# Shaping a nanobody against a two-component transcriptional regulator

The target was a two-component transcriptional regulator from Pseudomonadota.

Target sequence: MDTLTLDPSSHRVTVDGEALEMGPTEFRLLHFFMTHPERVYSRSQLLDRVWGRNTYVEERTVDVHILRLRKVLAPSGCDRFVQTVRGAGYRFSLQA

Starting nanobody sequence: DVQLVESGGGLVQPGGSLRLSCAASGFTFSDYNMGWFRQAPGKEREFIGAIAYNGRAIWYAYSEKGRFTISRDNSKNTLYLQMNSLRPEDTAVYYCAAAERNVIFEENVKYWGQGTLVTVSS

Predicted structure:
């Protein structure tokens, strides 16, 4: 059983103590998801929450960072927690 | 009757370590996300971090300085906080908290403990 740990002070994400390297946007995205589990968020909602209001970033940018986050998480299998809900957005679920 | 009972607080010198425990009863512990808050004198209650109901995710507050480690043992219905390199500004009442697993933890605490006092003496 793998434990995904996020520590903002060291900017570290680990699975069972092994560090995962990711960019600052992927870090903020994962942090948002881990603090808001089991709820579906649309791309526009993720833009507002993770990139912030008054951003001119396109909604498709969310998809790029989701894919990057999943790629970082994939070797550990924790990518399964970041789920696409077709037609609605994305969800972080520990029940997967 | 739901109870969250913190223990392990006390007086400690700067640079020291302390391990807090929170014993839970009256609810299904493994269905709840658990976490720690603290409240220093004259300050608002501050979120420290939380651990998911099944232990598969741990997240700390953005303000956390990396000196604390949260863990849980669902077989013992117990939540833990390991605190290292303690400083006088860590002096506070530390609270155990429980929330249902599909809510925003820090905004939707359902059960609070009584708190345990940690004093880091000068």

All structures and effects on binding described here came from a computer model's assessment of the interface, and none was measured.

## CDR2 and neighboring CDR1

Trial 1 made the mutation Arg56→Gly in CDR2 of the starting nanobody, the initial template. Arg56 lay against target Phe81, close to the like charge of target Arg80, and shared a backbone hydrogen bond with target Leu4. Predicted binding was far weaker. The model could no longer place the nanobody reliably. Glycine removed the charge, but probably sacrificed useful packing and loosened the backbone as well.

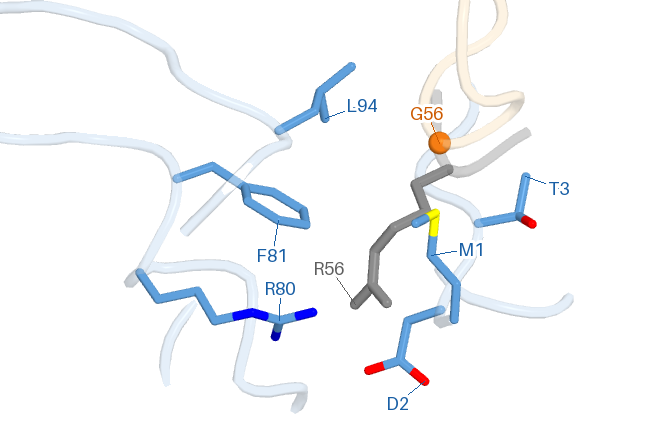
Arg56→Gly, with the old side chain in gray, the new residue in orange, and target residues including Arg80 and Phe81 in blue. Only one of the repeated predictions is pictured each time, with dashes for its possible hydrogen bonds; the text follows the consensus of the predictions, so the two can differ.

Trial 2 tested Asn54→Ser, at a CDR2 residue that hydrogen-bonded to the backbone of target Leu94. The calculation strongly disfavored it. No dependable binding geometry emerged, so it remained unclear whether the shorter serine missed that bond or altered the loop.

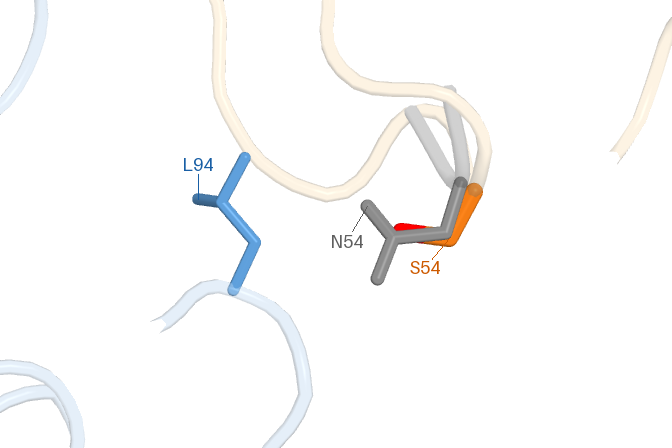
Asn54→Ser beside target Leu94.

Trial 3 introduced Asn33→Leu in CDR1, where the asparagine had no consistent contact with the target. The result was a large predicted loss. The nanobody's placement became uncertain, which direct contacts did not explain. Asn33 may have helped support the binding loops.

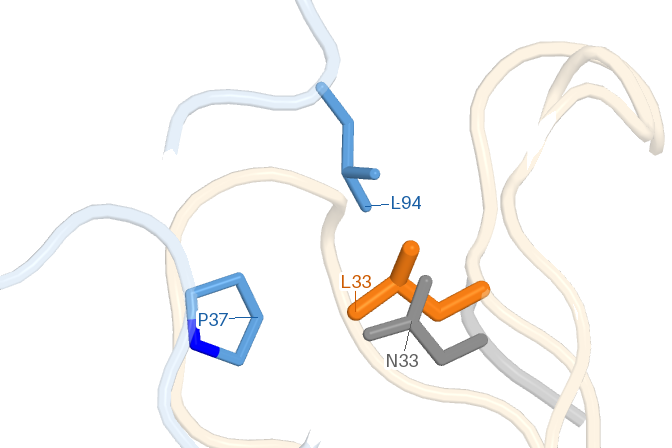
Asn33→Leu with target Pro37 and Leu94.

## The patch around target Phe81 and Leu94

Trial 4 made Arg56→Leu, again replacing the arginine that rested on target Phe81 near Arg80. Predicted binding improved, and this variant became the template. Leu56 kept the backbone bond to target Leu4 and packed against both Met1 and Phe81 of the target. Leucine probably relieved the repulsion between positive charges while still offering a nonpolar surface, which glycine could not do.

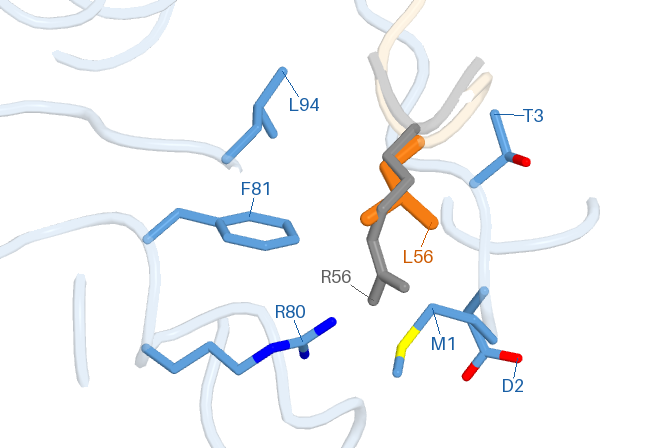
Arg56→Leu near target Met1, Arg80 and Phe81.

Trial 5 followed with Leu56→Ser, exchanging the side chain that now touched target Met1 and Phe81. It came out far behind the new template in the prediction. The model found no convincing arrangement of the complex. A small polar residue presumably could not cover this hydrophobic patch, so being uncharged was not enough.

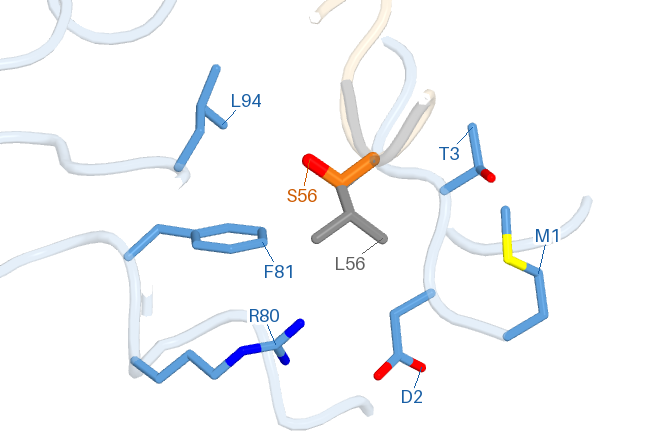
Leu56→Ser near target Met1, Arg80 and Phe81.

Trial 6 tested Tyr53→Ser in CDR2, where the template's tyrosine only grazed target Leu94 and Gln95. Predicted binding was sharply reduced. Ser53 made no lasting contact with the target. Such light contacts hardly accounted for the size of the effect, and the aromatic ring may also have helped shape the loop.

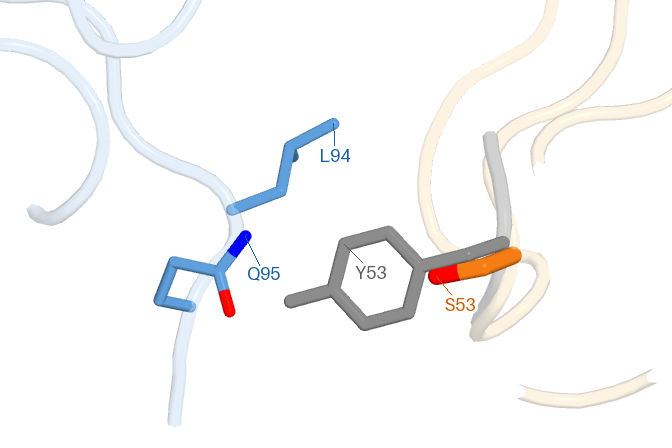
Tyr53→Ser with target Leu94 and Gln95.

## The helix end at target Met34 to His36

Trial 7 introduced Trp59→Pro at the end of CDR2, where the tryptophan lay against target Met34 and Thr35. This was heavily disfavored by the calculation. The complex could not be modelled with confidence. Proline removed a broad packing surface, and its constrained ring probably also distorted the strand between binder Ile58 and Tyr60, both of which bonded to the target's backbone.

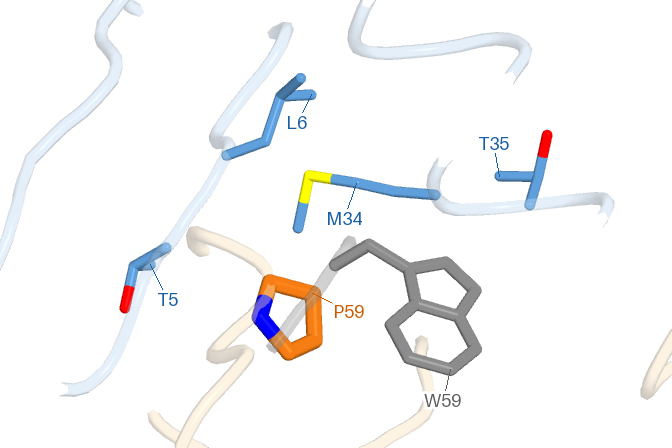
Trp59→Pro, laid onto the template's pose, with target Thr5, Leu6, Met34 and Thr35.

Trial 8 made Ile104→Asn in CDR3, replacing an isoleucine that leaned on target His36. It gave a large predicted gain, and the template now carried both Leu56 and Asn104. The asparagine formed hydrogen bonds to target His36 and to the backbone of target Thr35. An amide can both donate and accept hydrogen bonds, so it likely suited the polar groups at this helix end better than a hydrocarbon side chain did.

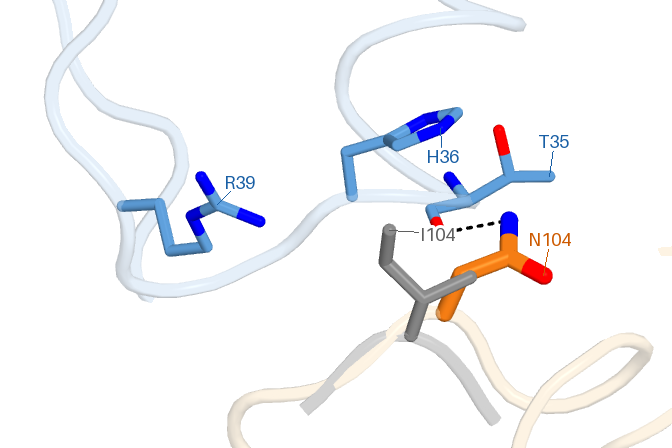
Ile104→Asn with target Thr35, His36 and Arg39.

## The CDR2 strand and its side chains

Trial 9 tested Ala57→Phe, at a CDR2 alanine whose methyl group touched target Leu94. Predicted binding was much weaker than for the updated template. The ring reached target Leu4, Met34, Phe81, Phe92 and Leu94, but binder Leu56 lost its packing against Phe81. The added bulk probably displaced its neighbor, a reminder that touching more of the target need not mean fitting it better.

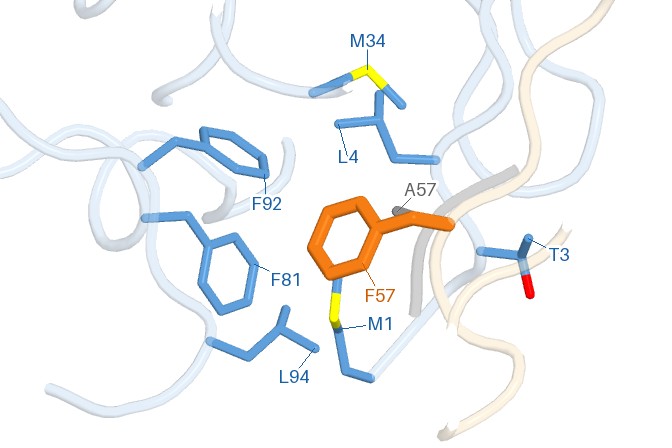
Ala57→Phe among target Leu4, Met34, Phe81, Phe92 and Leu94.

In trial 10 the mutation was Ile58→Tyr. The isoleucine sat against target Thr3 and Thr5, while its backbone paired with target Leu4 and Leu6 as neighboring β-strands do. The variant fell far behind in the prediction. Its position on the target was unresolved. Branching at the β-carbon makes isoleucine well suited to strands, and the longer tyrosine may have fitted poorly over the two threonines.

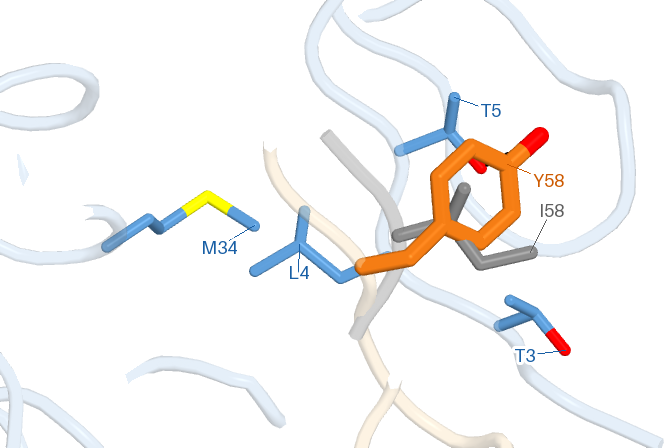
Ile58→Tyr with target Thr3, Leu4, Thr5 and Met34.

Trial 11 made Ala57→Met, putting a long, flexible side chain where alanine met target Leu94. A large predicted loss followed. Methionine contacted target Met34, Phe81, Phe92 and Leu94, while the hydrogen bond from binder Asn104 to target His36 disappeared. As with phenylalanine, extra volume here seemed to shift the fit elsewhere, this time as far away as CDR3.

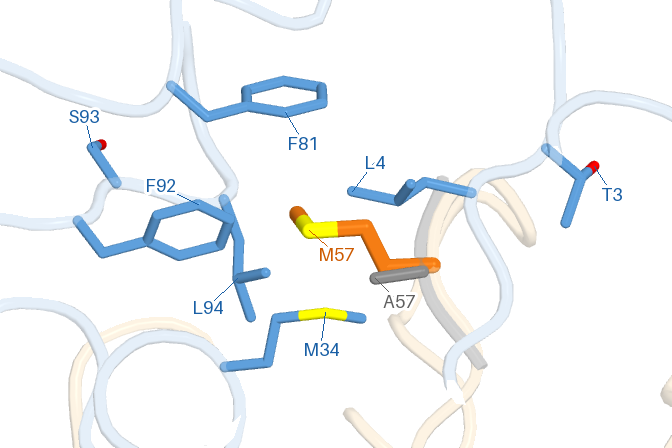
Ala57→Met among target Met34, Phe81, Phe92 and Leu94.

Trial 12 tested Trp59→Phe, changing the aromatic residue that covered target Met34 and Thr35. Predicted binding was reduced. Phe59 touched the same two residues, so the contacts alone gave no explanation. The larger ring system of tryptophan may have covered the helix end more completely.

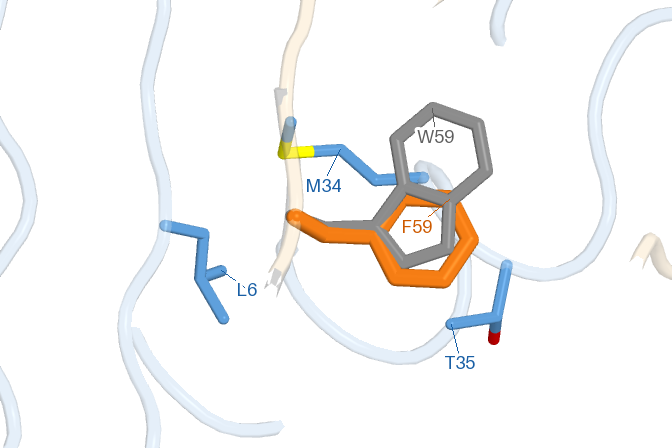
Trp59→Phe with target Leu6, Met34 and Thr35.

Trial 13 introduced Ala57→Gly, removing the methyl group next to target Leu94. The calculation disfavored the mutation. Gly57 only brushed target Thr3, Leu4, Met34 and Leu94, and binder Trp59 no longer packed against Met34. Taken with the two bulky replacements, this suggested that alanine supplied just enough volume to seat the strand without crowding it.

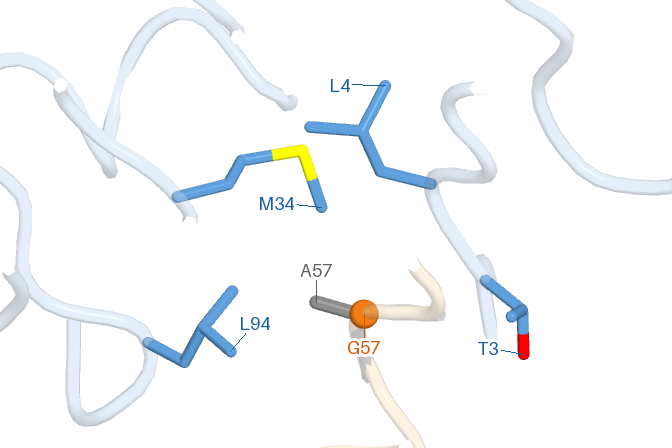
Ala57→Gly with target Thr3, Leu4, Met34 and Leu94.

## The CDR2 turn near the target's chain ends

Trial 14 repeated Asn54→Ser on the current template, in which Asn54 made only glancing contact with target Leu94 and Gln95. Predicted binding was again far weaker. Ser54 retained a faint contact with Leu94. Because this template lacked the hydrogen bond that Asn54 made in the starting design, loss of that bond could not explain both trials. A role for asparagine in shaping the turn was more plausible.

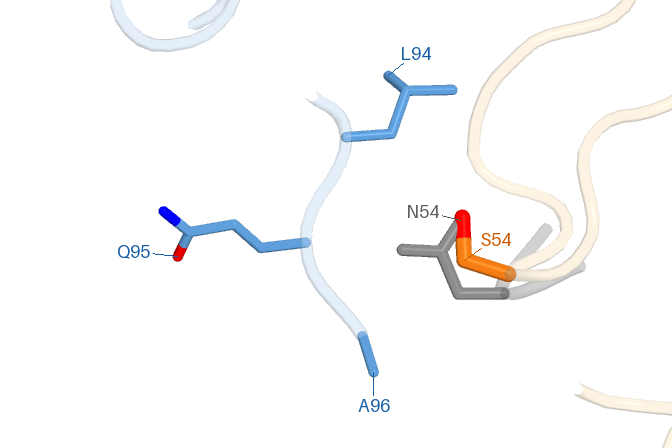
Asn54→Ser with target Leu94, Gln95 and Ala96.

Trial 15 made Leu56→Ala, shortening the side chain that lay against target Met1 and Phe81. The prediction put it far behind the template. The backbone bond to target Leu4 survived, but packing against those two residues was lost, as was that of binder Asn102 against target Glu38. Alanine was nonpolar but apparently too short to reach the patch.

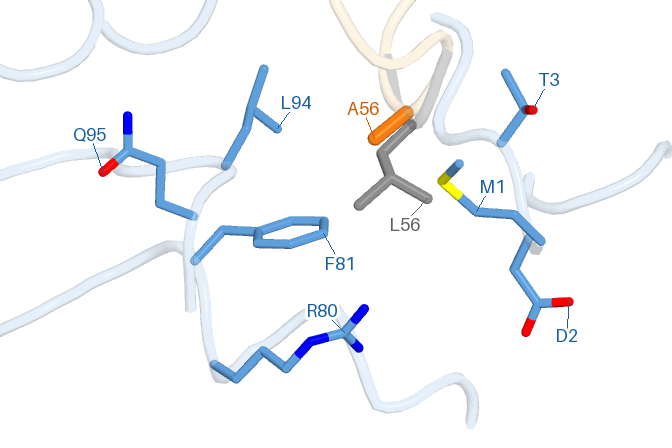
Leu56→Ala near target Met1, Arg80 and Phe81.

Trial 16 tested Leu56→Phe, enlarging the same side chain beside target Met1 and Phe81. The outcome was a large predicted loss. Phe56 preserved packing with both residues and the backbone bond to target Leu4, so the contacts did not reveal the cause. The series at this position suggested that size and shape mattered along with hydrophobicity, with a flat, rigid ring fitting less well than branched leucine.

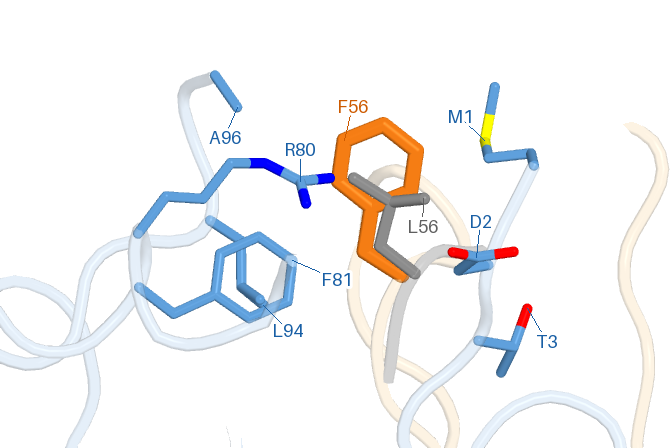
Leu56→Phe near target Met1, Arg80 and Phe81.

## CDR3 at the rim

Trial 17 introduced Arg101→Thr in CDR3, where the arginine only skimmed target Pro37 and Glu38. Predicted binding was essentially unchanged, and the template kept its arginine. Thr101 made similarly marginal contact with the same residues. Despite the opposite charge on target Glu38, the arginine apparently contributed little.

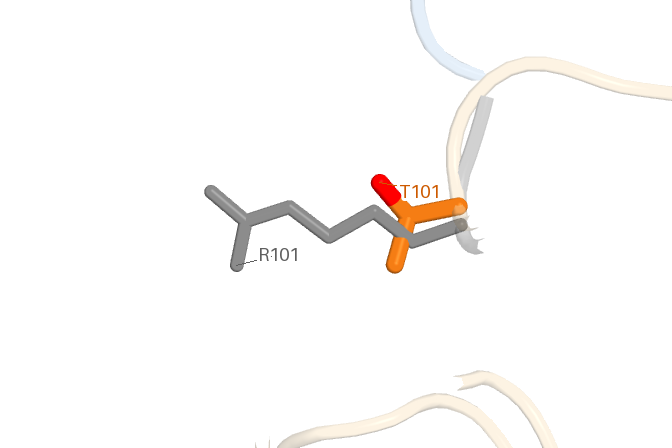
Arg101→Thr, with no target residue close enough to be drawn.

## The interface as a whole

The best design overall carried Arg56→Leu and Ile104→Asn. Its predicted binding was far stronger than that of the starting nanobody, and its interface was modelled with confidence.

Final nanobody sequence: DVQLVESGGGLVQPGGSLRLSCAASGFTFSDYNMGWFRQAPGKEREFIGAIAYNGLAIWYAYSEKGRFTISRDNSKNTLYLQMNSLRPEDTAVYYCAAAERNVNFEENVKYWGQGTLVTVSS

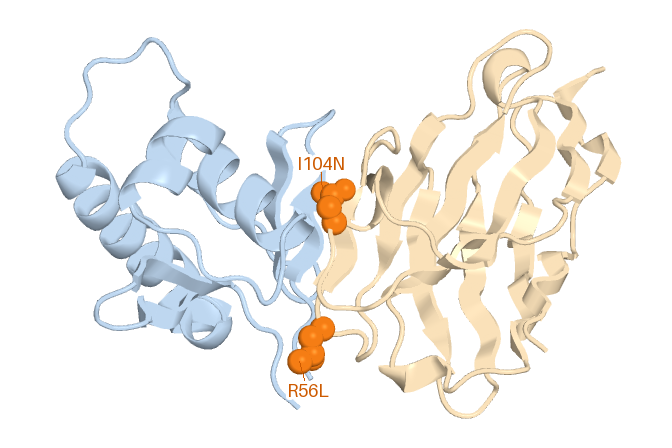
The whole final complex, with the target in pale blue, the binder in pale orange, and the changed side chains, Leu56 and Asn104, as orange spheres.

The predictions favored a binder that paired with the target's N-terminal strand. The backbones of binder Leu56, Ile58 and Tyr60 bonded to the backbone of that strand at Leu4 and Leu6, and the backbone of binder Gly55 bonded to target Thr3.

Along this stretch of the binder, the calculation preferred closely fitted side chains: a medium-sized aliphatic leucine at 56 against target Met1 and Phe81, a small alanine at 57 against target Leu94, a β-branched isoleucine at 58 over target Thr3 and Thr5, and a broad tryptophan at 59 on target Met34 and Thr35. In CDR3 it favored a hydrogen-bonding asparagine at 104 for target Thr35 and His36, with binder Asn102 resting on target Glu38. Position 101 accepted either arginine or threonine.

The changes to avoid, according to the predictions, were a positive, very small or aromatic residue at binder position 56, added bulk or glycine at 57, tyrosine at 58, and proline or a smaller ring at 59. They also favored keeping binder Asn33, Tyr53 and Asn54, where the replacements tried brought large predicted losses even though these residues had little direct contact with the target.